# Antibody Fv variants against an alpha fucosidase A-like C-terminal domain-containing protein

The target was an alpha fucosidase A-like C-terminal domain-containing protein from Actinomycetes.

Target sequence, possibly a single domain of the protein: MLLQSHLGTIDVLPALPGAWEDGSVDGLKARGAFTVGATWRAGDPTEIRLTSAKGGKAVLRHEAFRGEVRVYRDNGRPAGFSTDGDALRLPTRAGVTYRIVPQG

Starting heavy and light chains, each numbered sequentially: VH: QVQLQQSGPRLVRPSQTLSLTCAISGDSISSKNVTWSWIRQSPSRGLEWLGNTSLYYPWKDDYAVSVKSRITVNPDTSRNQFTLQLNSVTPEDTALYYCARVAPIKDRDDAVFDYWGQGTLVTVSS VL: QSALTQPASVSGSPGQSITISCTGTSSDVGNLNGLSWYQQHPDKAPKVLLYEVSKRLSGVSSRFSGSKSGNTASLTISGLQAEDQADYHCSSDAKSNSEVFGGGTKLTVL

The predicted pose of the binder on its target:
Amino acid sequence: MLLQSHLGTIDVLPALPGAWEDGSVDGLKARGAFTVGATWRAGDPTEIRLTSAKGGKAVLRHEAFRGEVRVYRDNGRPAGFSTDGDALRLPTRAGVTYRIVPQG
Amino acid sequence: QVQLQQSGPRLVRPSQTLSLTCAISGDSISSKNVTWSWIRQSPSRGLEWLGNTSLYYPWKDDYAVSVKSRITVNPDTSRNQFTLQLNSVTPEDTALYYCARVAPIKDRDDAVFDYWGQGTLVTVSS
Amino acid sequence: QSALTQPASVSGSPGQSITISCTGTSSDVGNLNGLSWYQQHPDKAPKVLLYEVSKRLSGVSSRFSGSKSGNTASLTISGLQAEDQADYHCSSDAKSNSEVFGGGTKLTVL
């Protein structure tokens, strides 16, 4: 299971198989008209991509969000966010793609 | 007390490369969730954003469409600074050049240039 | 030329209110929800006043306010003072560039 979305949250890579140590995925749909992609290496996410079709607040979950995270728009402009435990809260604008980059 | 201190030549000949340096004190080029920019200002075009650099998106250069074929912005972690290189300059590149920090607004999808260097007037002339 | 158009100059007398407009001229800048305003005194770097159209940075006087109607944003300076004489720039994110600035407006305090 590469993405789960219910109760207003998006669980990213909740069950990554051991044979998929490195990889990527795009086009995963989530509630709130979000489209999600992820790239991982050695089992850890290196980039999560979120496209917001209609705007609104996105809440994403992964253990990597307990550490240092950076968020940019696809064009490199930094985007504001907050974290609470393994939850990352990202206010989004319609039609914008965000890149979420865990540092650990 | 973030300060951005600029250095570089004030006169560059046409067809040569304009090179400027921005040294950072009171912050780190590796700081969380900021990027570092070059912006220039001329009477005919006003303020013009040129490009960003960040250590955290090496997969993408972020340069203005008008200069992206000629520009490079590079971070230097060992000296806590970043540089601008603009190739093949013409007199239309004459401007006051600024470096600046781009900081996101917490809990908002917005960012601002919150600290600026002192400016370097660069003249491109024979 | 810029996707954000500002008047070249405006003027007002001390105590009056003035408004500086910033109009998006193309879809590249969208609806301007992330529009910022910068003040620049002579021989100084710009300083940010407002973000997200109307929100003031800490330490910015409540005499500075912002609004937006359609594709035009406005900076209003009430109770005009001599030290308000400066250049004012709007900026926004865009589809093609991370930032676009307006051409700037010179405010003269009479």

All structures and binding changes described here came from a model that predicted each variant's complex and assessed its interface; none was measured.

## Heavy CDR3 along target R77 to S82

The first mutant carried P to A at heavy position 104, and its predicted affinity was higher than that of the starting design. Alanine rested against target P78 and A79 just as proline had, so the contacts did not explain the gain. Removing the proline ring may have let the loop settle more comfortably. This mutant became the current lead.

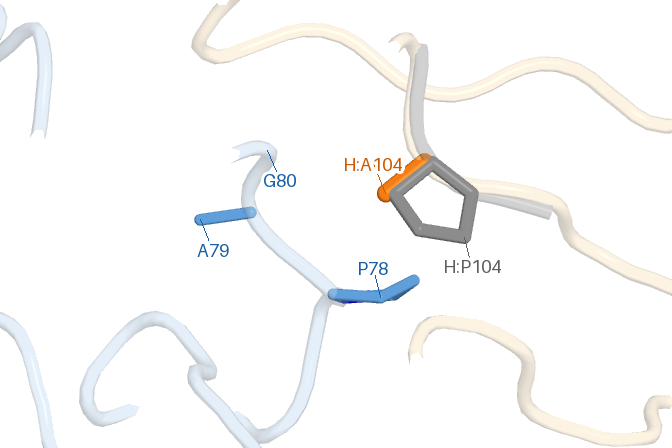
P to A at heavy position 104, with the old side chain in gray, the new one in orange, and target P78, A79 and G80 in blue. These views use one predicted model apiece and draw its polar contacts as dashes; a bond that most other predictions lack is treated as absent in the text.

A to F at heavy position 111 had a negative predicted effect and was not kept. The alanine had only grazed target R77 and P78, and the phenylalanine mutant could not be placed reliably. The site may have lacked room for an aromatic ring.

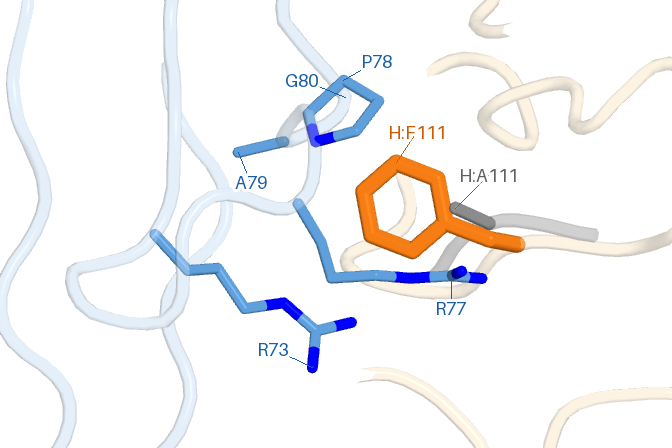
A to F at heavy position 111, shown with target R73, R77 and P78.

With D to L at heavy position 107, predicted affinity was lower than for the current lead. Aspartate had formed a hydrogen bond with target S82, whereas leucine could only lie against it. New packing elsewhere, including heavy Y57 against target R99, apparently did not compensate, and the aspartate stayed.

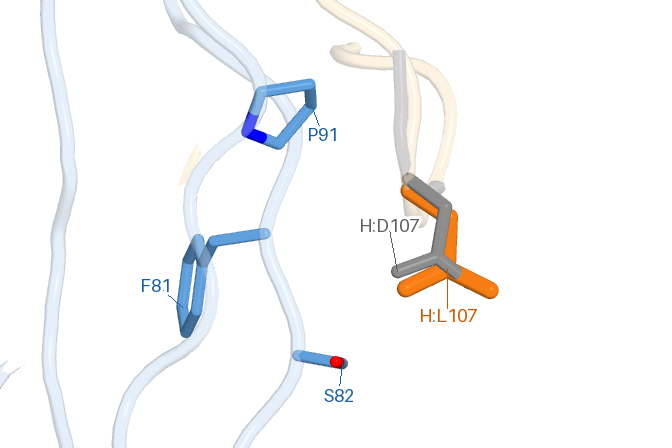
D to L at heavy position 107, beside target F81, S82 and P91.

## Heavy CDR1 at target R70

The substitution S to D at heavy position 31 lowered predicted affinity and was dropped. Serine had made a backbone hydrogen bond to target R70, but aspartate scarcely reached that residue and formed no salt bridge despite its opposite charge. Packing of heavy N33 on target F81 and of light D93 on target R73 also disappeared, suggesting a disturbance beyond the substituted site.

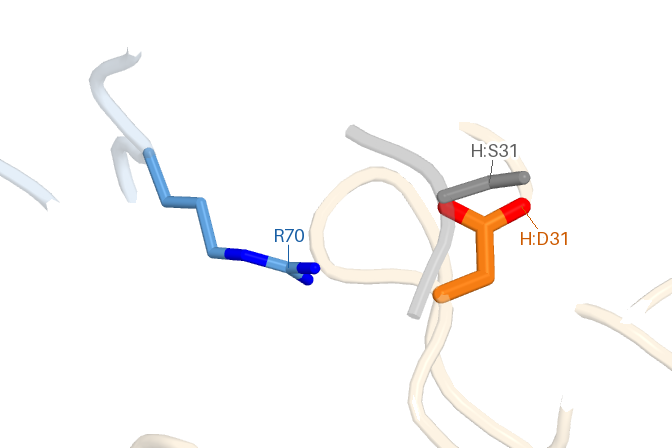
S to D at heavy position 31, next to target R70.

## Heavy CDR3 at target P78, G80 and S82

For V to L at heavy position 102, the predicted effect was positive. Both side chains packed against target P78. No new partner accounted for the difference, although the longer leucine may have fitted the nonpolar proline ring more closely. Heavy L102 joined A104 in the current lead.

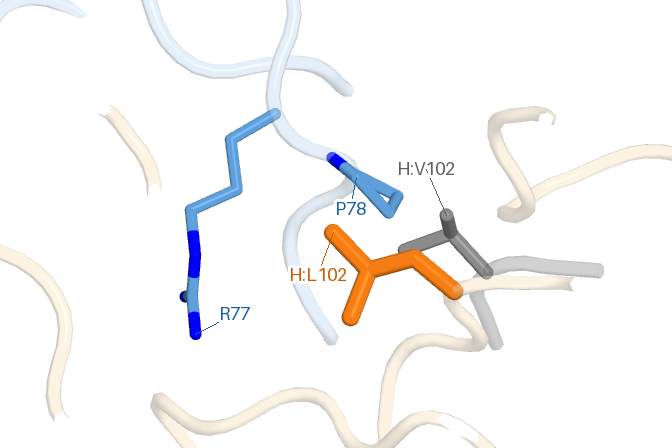
V to L at heavy position 102, shown with target R77 and P78.

R to N at heavy position 108 gave lower predicted affinity. Arginine had made only glancing contact with target G80 and P91, and the asparagine mutant gained a main-chain hydrogen bond to target G80. However, it lost the salt bridge from heavy K32 to target E68 and the hydrogen bond from light S98 to target N75. The cost may therefore have been indirect, and arginine was retained.

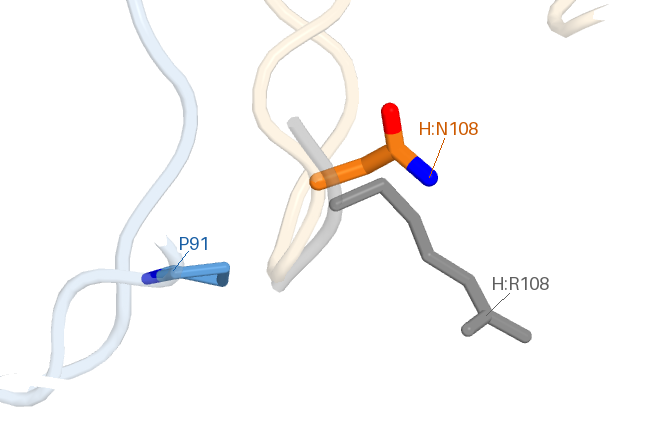
R to N at heavy position 108, near target P91.

The mutant with D to I at heavy position 107 had lower predicted affinity and was set aside. The hydrogen bond to target S82 was lost, leaving isoleucine in marginal contact with target G80, F81 and P91. Heavy K32 also lost its salt bridge to target E68.

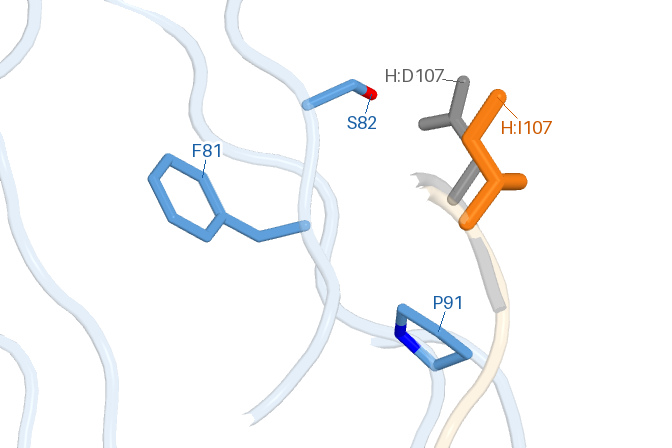
D to I at heavy position 107, shown with target F81, S82 and P91.

D to L at heavy position 107 was then tried with heavy L102 in place, and the predicted effect was again negative. Simple packing replaced the hydrogen bond to target S82. Heavy Y57 gained contacts with target D74 and N75, while light S98 lost its hydrogen bond to target N75. Taken together, the leucine and isoleucine mutants suggested that target S82 was better served by a polar partner, and the current lead kept its aspartate.

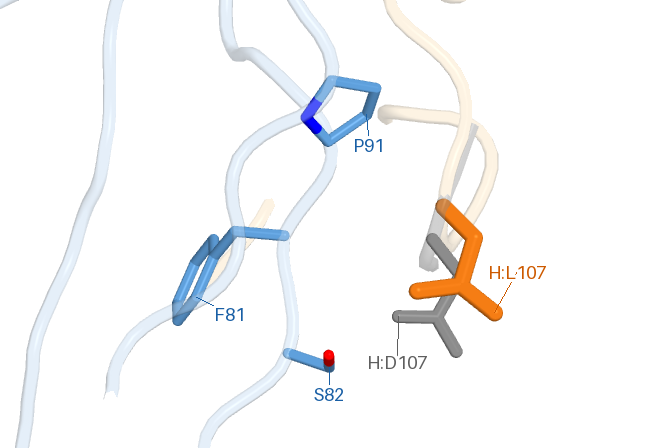
D to L at heavy position 107, with target F81, S82 and P91 drawn.

## Heavy CDR1 at target E68 and R70

K to A at heavy position 32 raised predicted affinity. Lysine had lain against target E68 and R70 and formed a salt bridge with the glutamate, whereas alanine kept only the packing on the arginine. One plausible reading was that the salt bridge had not repaid the cost of holding a flexible, positive side chain beside target R70. The substitution was carried forward with heavy L102 and A104.

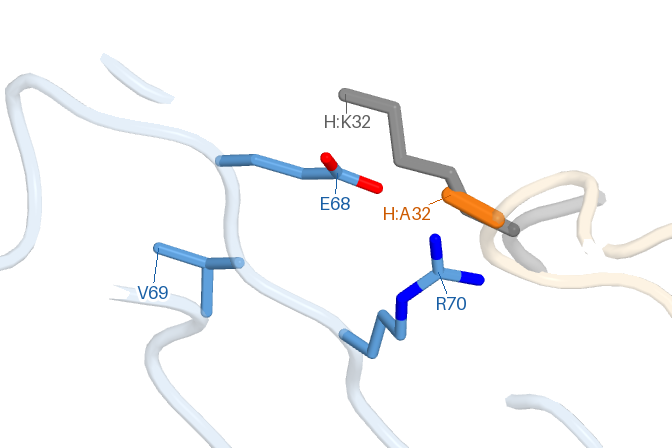
K to A at heavy position 32, beside target E68, V69 and R70.

## Heavy CDR3 near target P78, R73 and R93

A to V at heavy position 103 left predicted affinity about the same. Alanine had no consistent contact with the target, and valine merely brushed target P78. The added methyl groups appeared to have little to act on, and the current lead was unchanged.

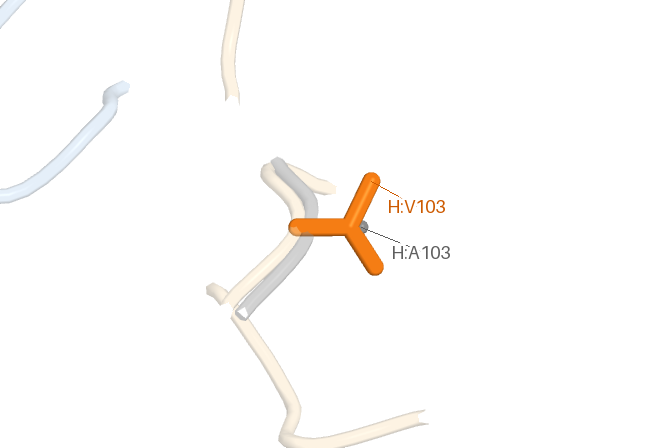
A to V at heavy position 103, with no target residue near enough to be drawn.

With D to W at heavy position 109, predicted affinity was far lower. Aspartate had formed a salt bridge with target R73, a hydrogen bond to target Y98 and a backbone hydrogen bond to target R93, while packing against the latter two. Tryptophan lay against target P91, T92 and R93 but made none of these polar interactions. Heavy A111 gained contacts, while heavy T35 and light S98 lost some. A large aromatic surface seemed a poor replacement for a carboxylate in this basic patch, and the mutant was discarded.

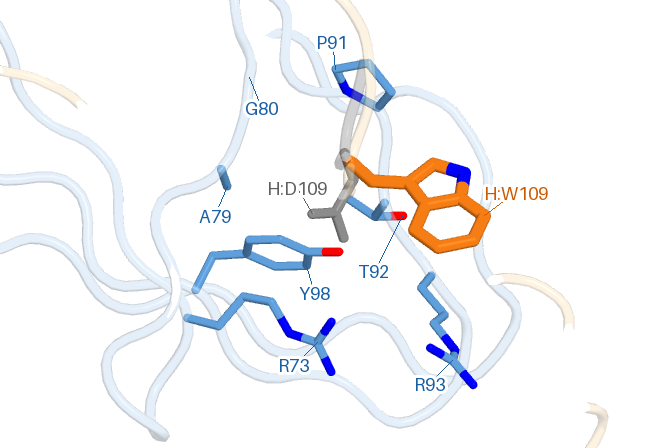
D to W at heavy position 109, among target R73, P91, T92, R93 and Y98.

## Heavy CDR1 along target E68 to R70

The predicted effect of A to Q at heavy position 32 was roughly neutral. Glutamine kept the packing on target R70, reached target E68 and formed a hydrogen bond with the backbone of target V69. Elsewhere, heavy W59 gained packing on target Y72 and V101, but heavy Y57 lost its hold on target R99. These changes may have offset one another, and alanine remained in the current lead.

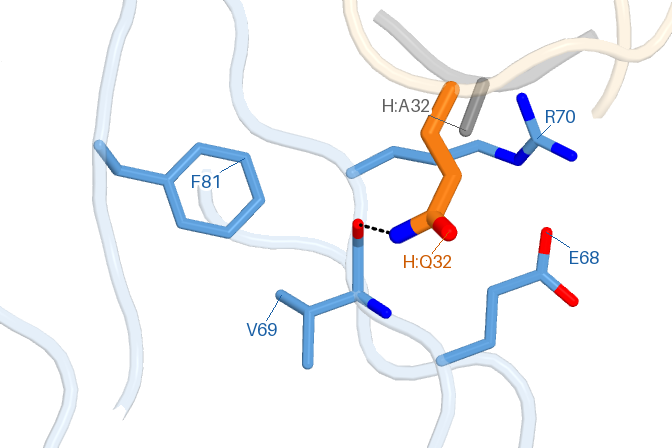
A to Q at heavy position 32, shown with target E68, V69, R70 and F81.

## Heavy CDR3 around target R73, R77 and G80

D to Y at heavy position 109 had a negative predicted effect and was not adopted. Tyrosine packed only on target P91, giving up the aspartate's interactions with target R73, R93 and Y98. Heavy Y57 also lost contact with target G76 and R99. As with tryptophan, the result pointed to a preference for a small acidic residue, though neither mutant separated size from charge.

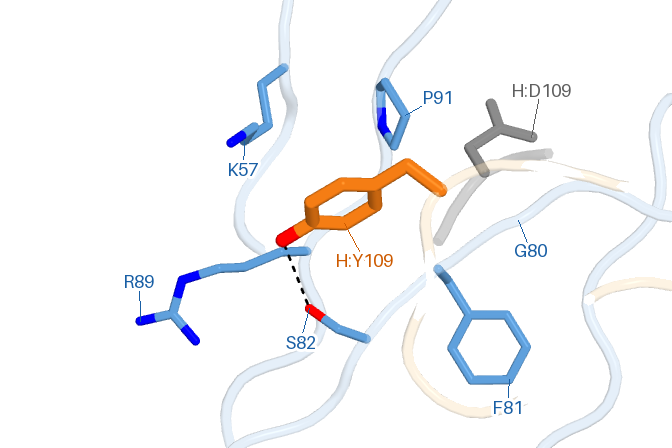
D to Y at heavy position 109, with the old binder laid onto the new pose and target G80, F81, S82, R89 and P91 among the residues drawn.

After R to I at heavy position 108, predicted affinity was essentially unchanged, and arginine stayed. In this background both residues formed a main-chain hydrogen bond with target G80, an interaction that needs no particular side chain. The positive charge thus seemed dispensable, although the earlier asparagine mutant showed that not every replacement was tolerated.

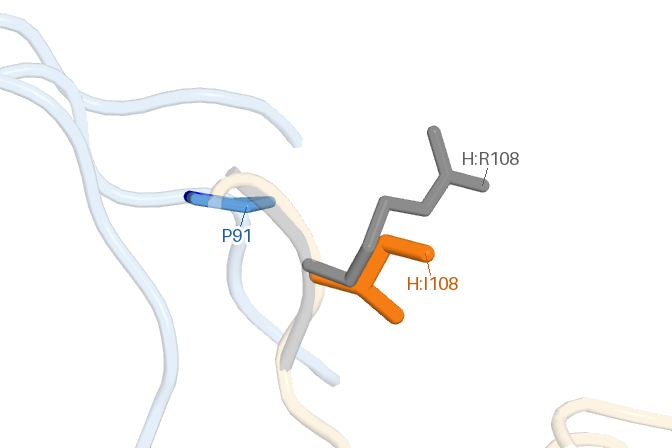
R to I at heavy position 108, near target P91.

For A to E at heavy position 111, the predicted effect was strongly negative, and the substitution was rejected. Alanine had lightly touched target R77 and P78, but no dependable arrangement was obtained for glutamate, so contacts could not explain the drop. Together with the phenylalanine mutant, it suggested limited space. The nearby acidic residues of the binder may also have disfavored another negative charge.

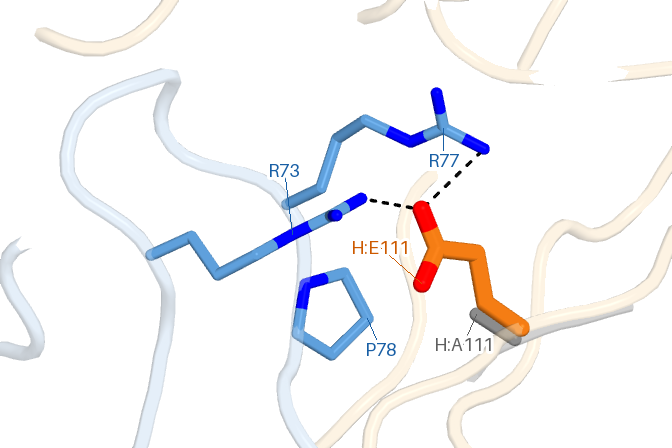
A to E at heavy position 111, beside target R73, R77 and P78.

## Heavy CDR1 beside target R70

A to P at heavy position 32 made little difference to predicted affinity and was not carried forward. Proline sat against target R70 as alanine had, and light D93 gained packing on target R73. The similar results for alanine, glutamine and proline suggested that removing lysine had mattered more than the choice of uncharged replacement.

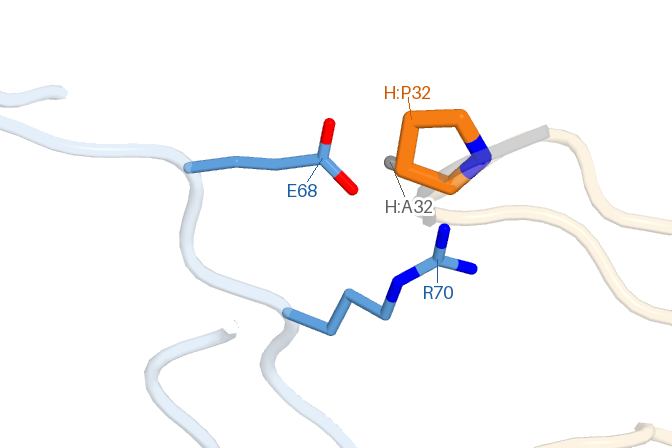
A to P at heavy position 32, shown with target E68 and R70.

## The whole interface

The best design overall combined K to A at position 32, V to L at position 102 and P to A at position 104, all in the heavy chain. Its predicted affinity was far higher than that of the starting design, and its interface was modelled with moderate confidence.

Final heavy and light chains: VH: QVQLQQSGPRLVRPSQTLSLTCAISGDSISSANVTWSWIRQSPSRGLEWLGNTSLYYPWKDDYAVSVKSRITVNPDTSRNQFTLQLNSVTPEDTALYYCARLAAIKDRDDAVFDYWGQGTLVTVSS VL: QSALTQPASVSGSPGQSITISCTGTSSDVGNLNGLSWYQQHPDKAPKVLLYEVSKRLSGVSSRFSGSKSGNTASLTISGLQAEDQADYHCSSDAKSNSEVFGGGTKLTVL

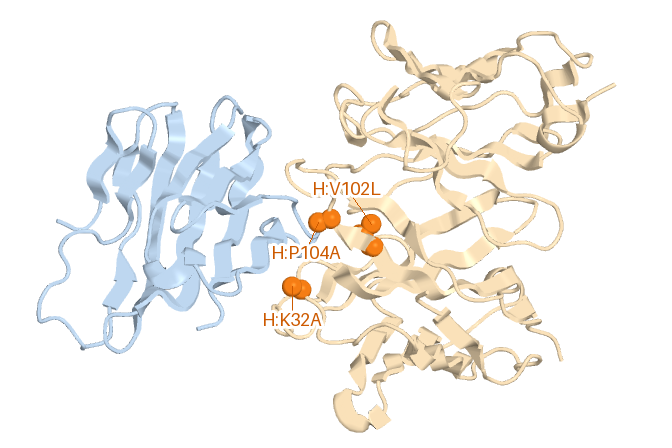
The final complex, with the target in pale blue, the binder in pale orange and the side chains that differ from the start as orange spheres.

The predictions favored a binder that met the target's arginines with well-placed acidic side chains. Heavy D109 paired with target R73 and also engaged target R93 and Y98. Heavy D110 and light E99 paired with target R77, and light D93 with target R73 and R93, although these binder positions were not varied. Also untested were the contacts of heavy S54, Y56, Y57 and W59 with target residues including R70, Y72 and R99.

Among the heavy positions that were varied, the predictions favored aspartate at 109, a hydrogen-bonding aspartate at 107 for target S82, leucine at 102 and alanine at 104 against target P78, and an uncharged residue at 32 beside target R70. Serine was preferred to aspartate at heavy position 31, and a small side chain at 111. Heavy position 108 bonded through its backbone and accepted arginine or isoleucine, while 103 accepted alanine or valine.

In the heavy chain, the predictions argued against aromatic residues at 109, aliphatic residues at 107, larger side chains at 111, asparagine at 108 and lysine at 32. They favored preserving the existing acidic contacts, but not adding an acid at 31 or 111 merely because a target arginine lay nearby.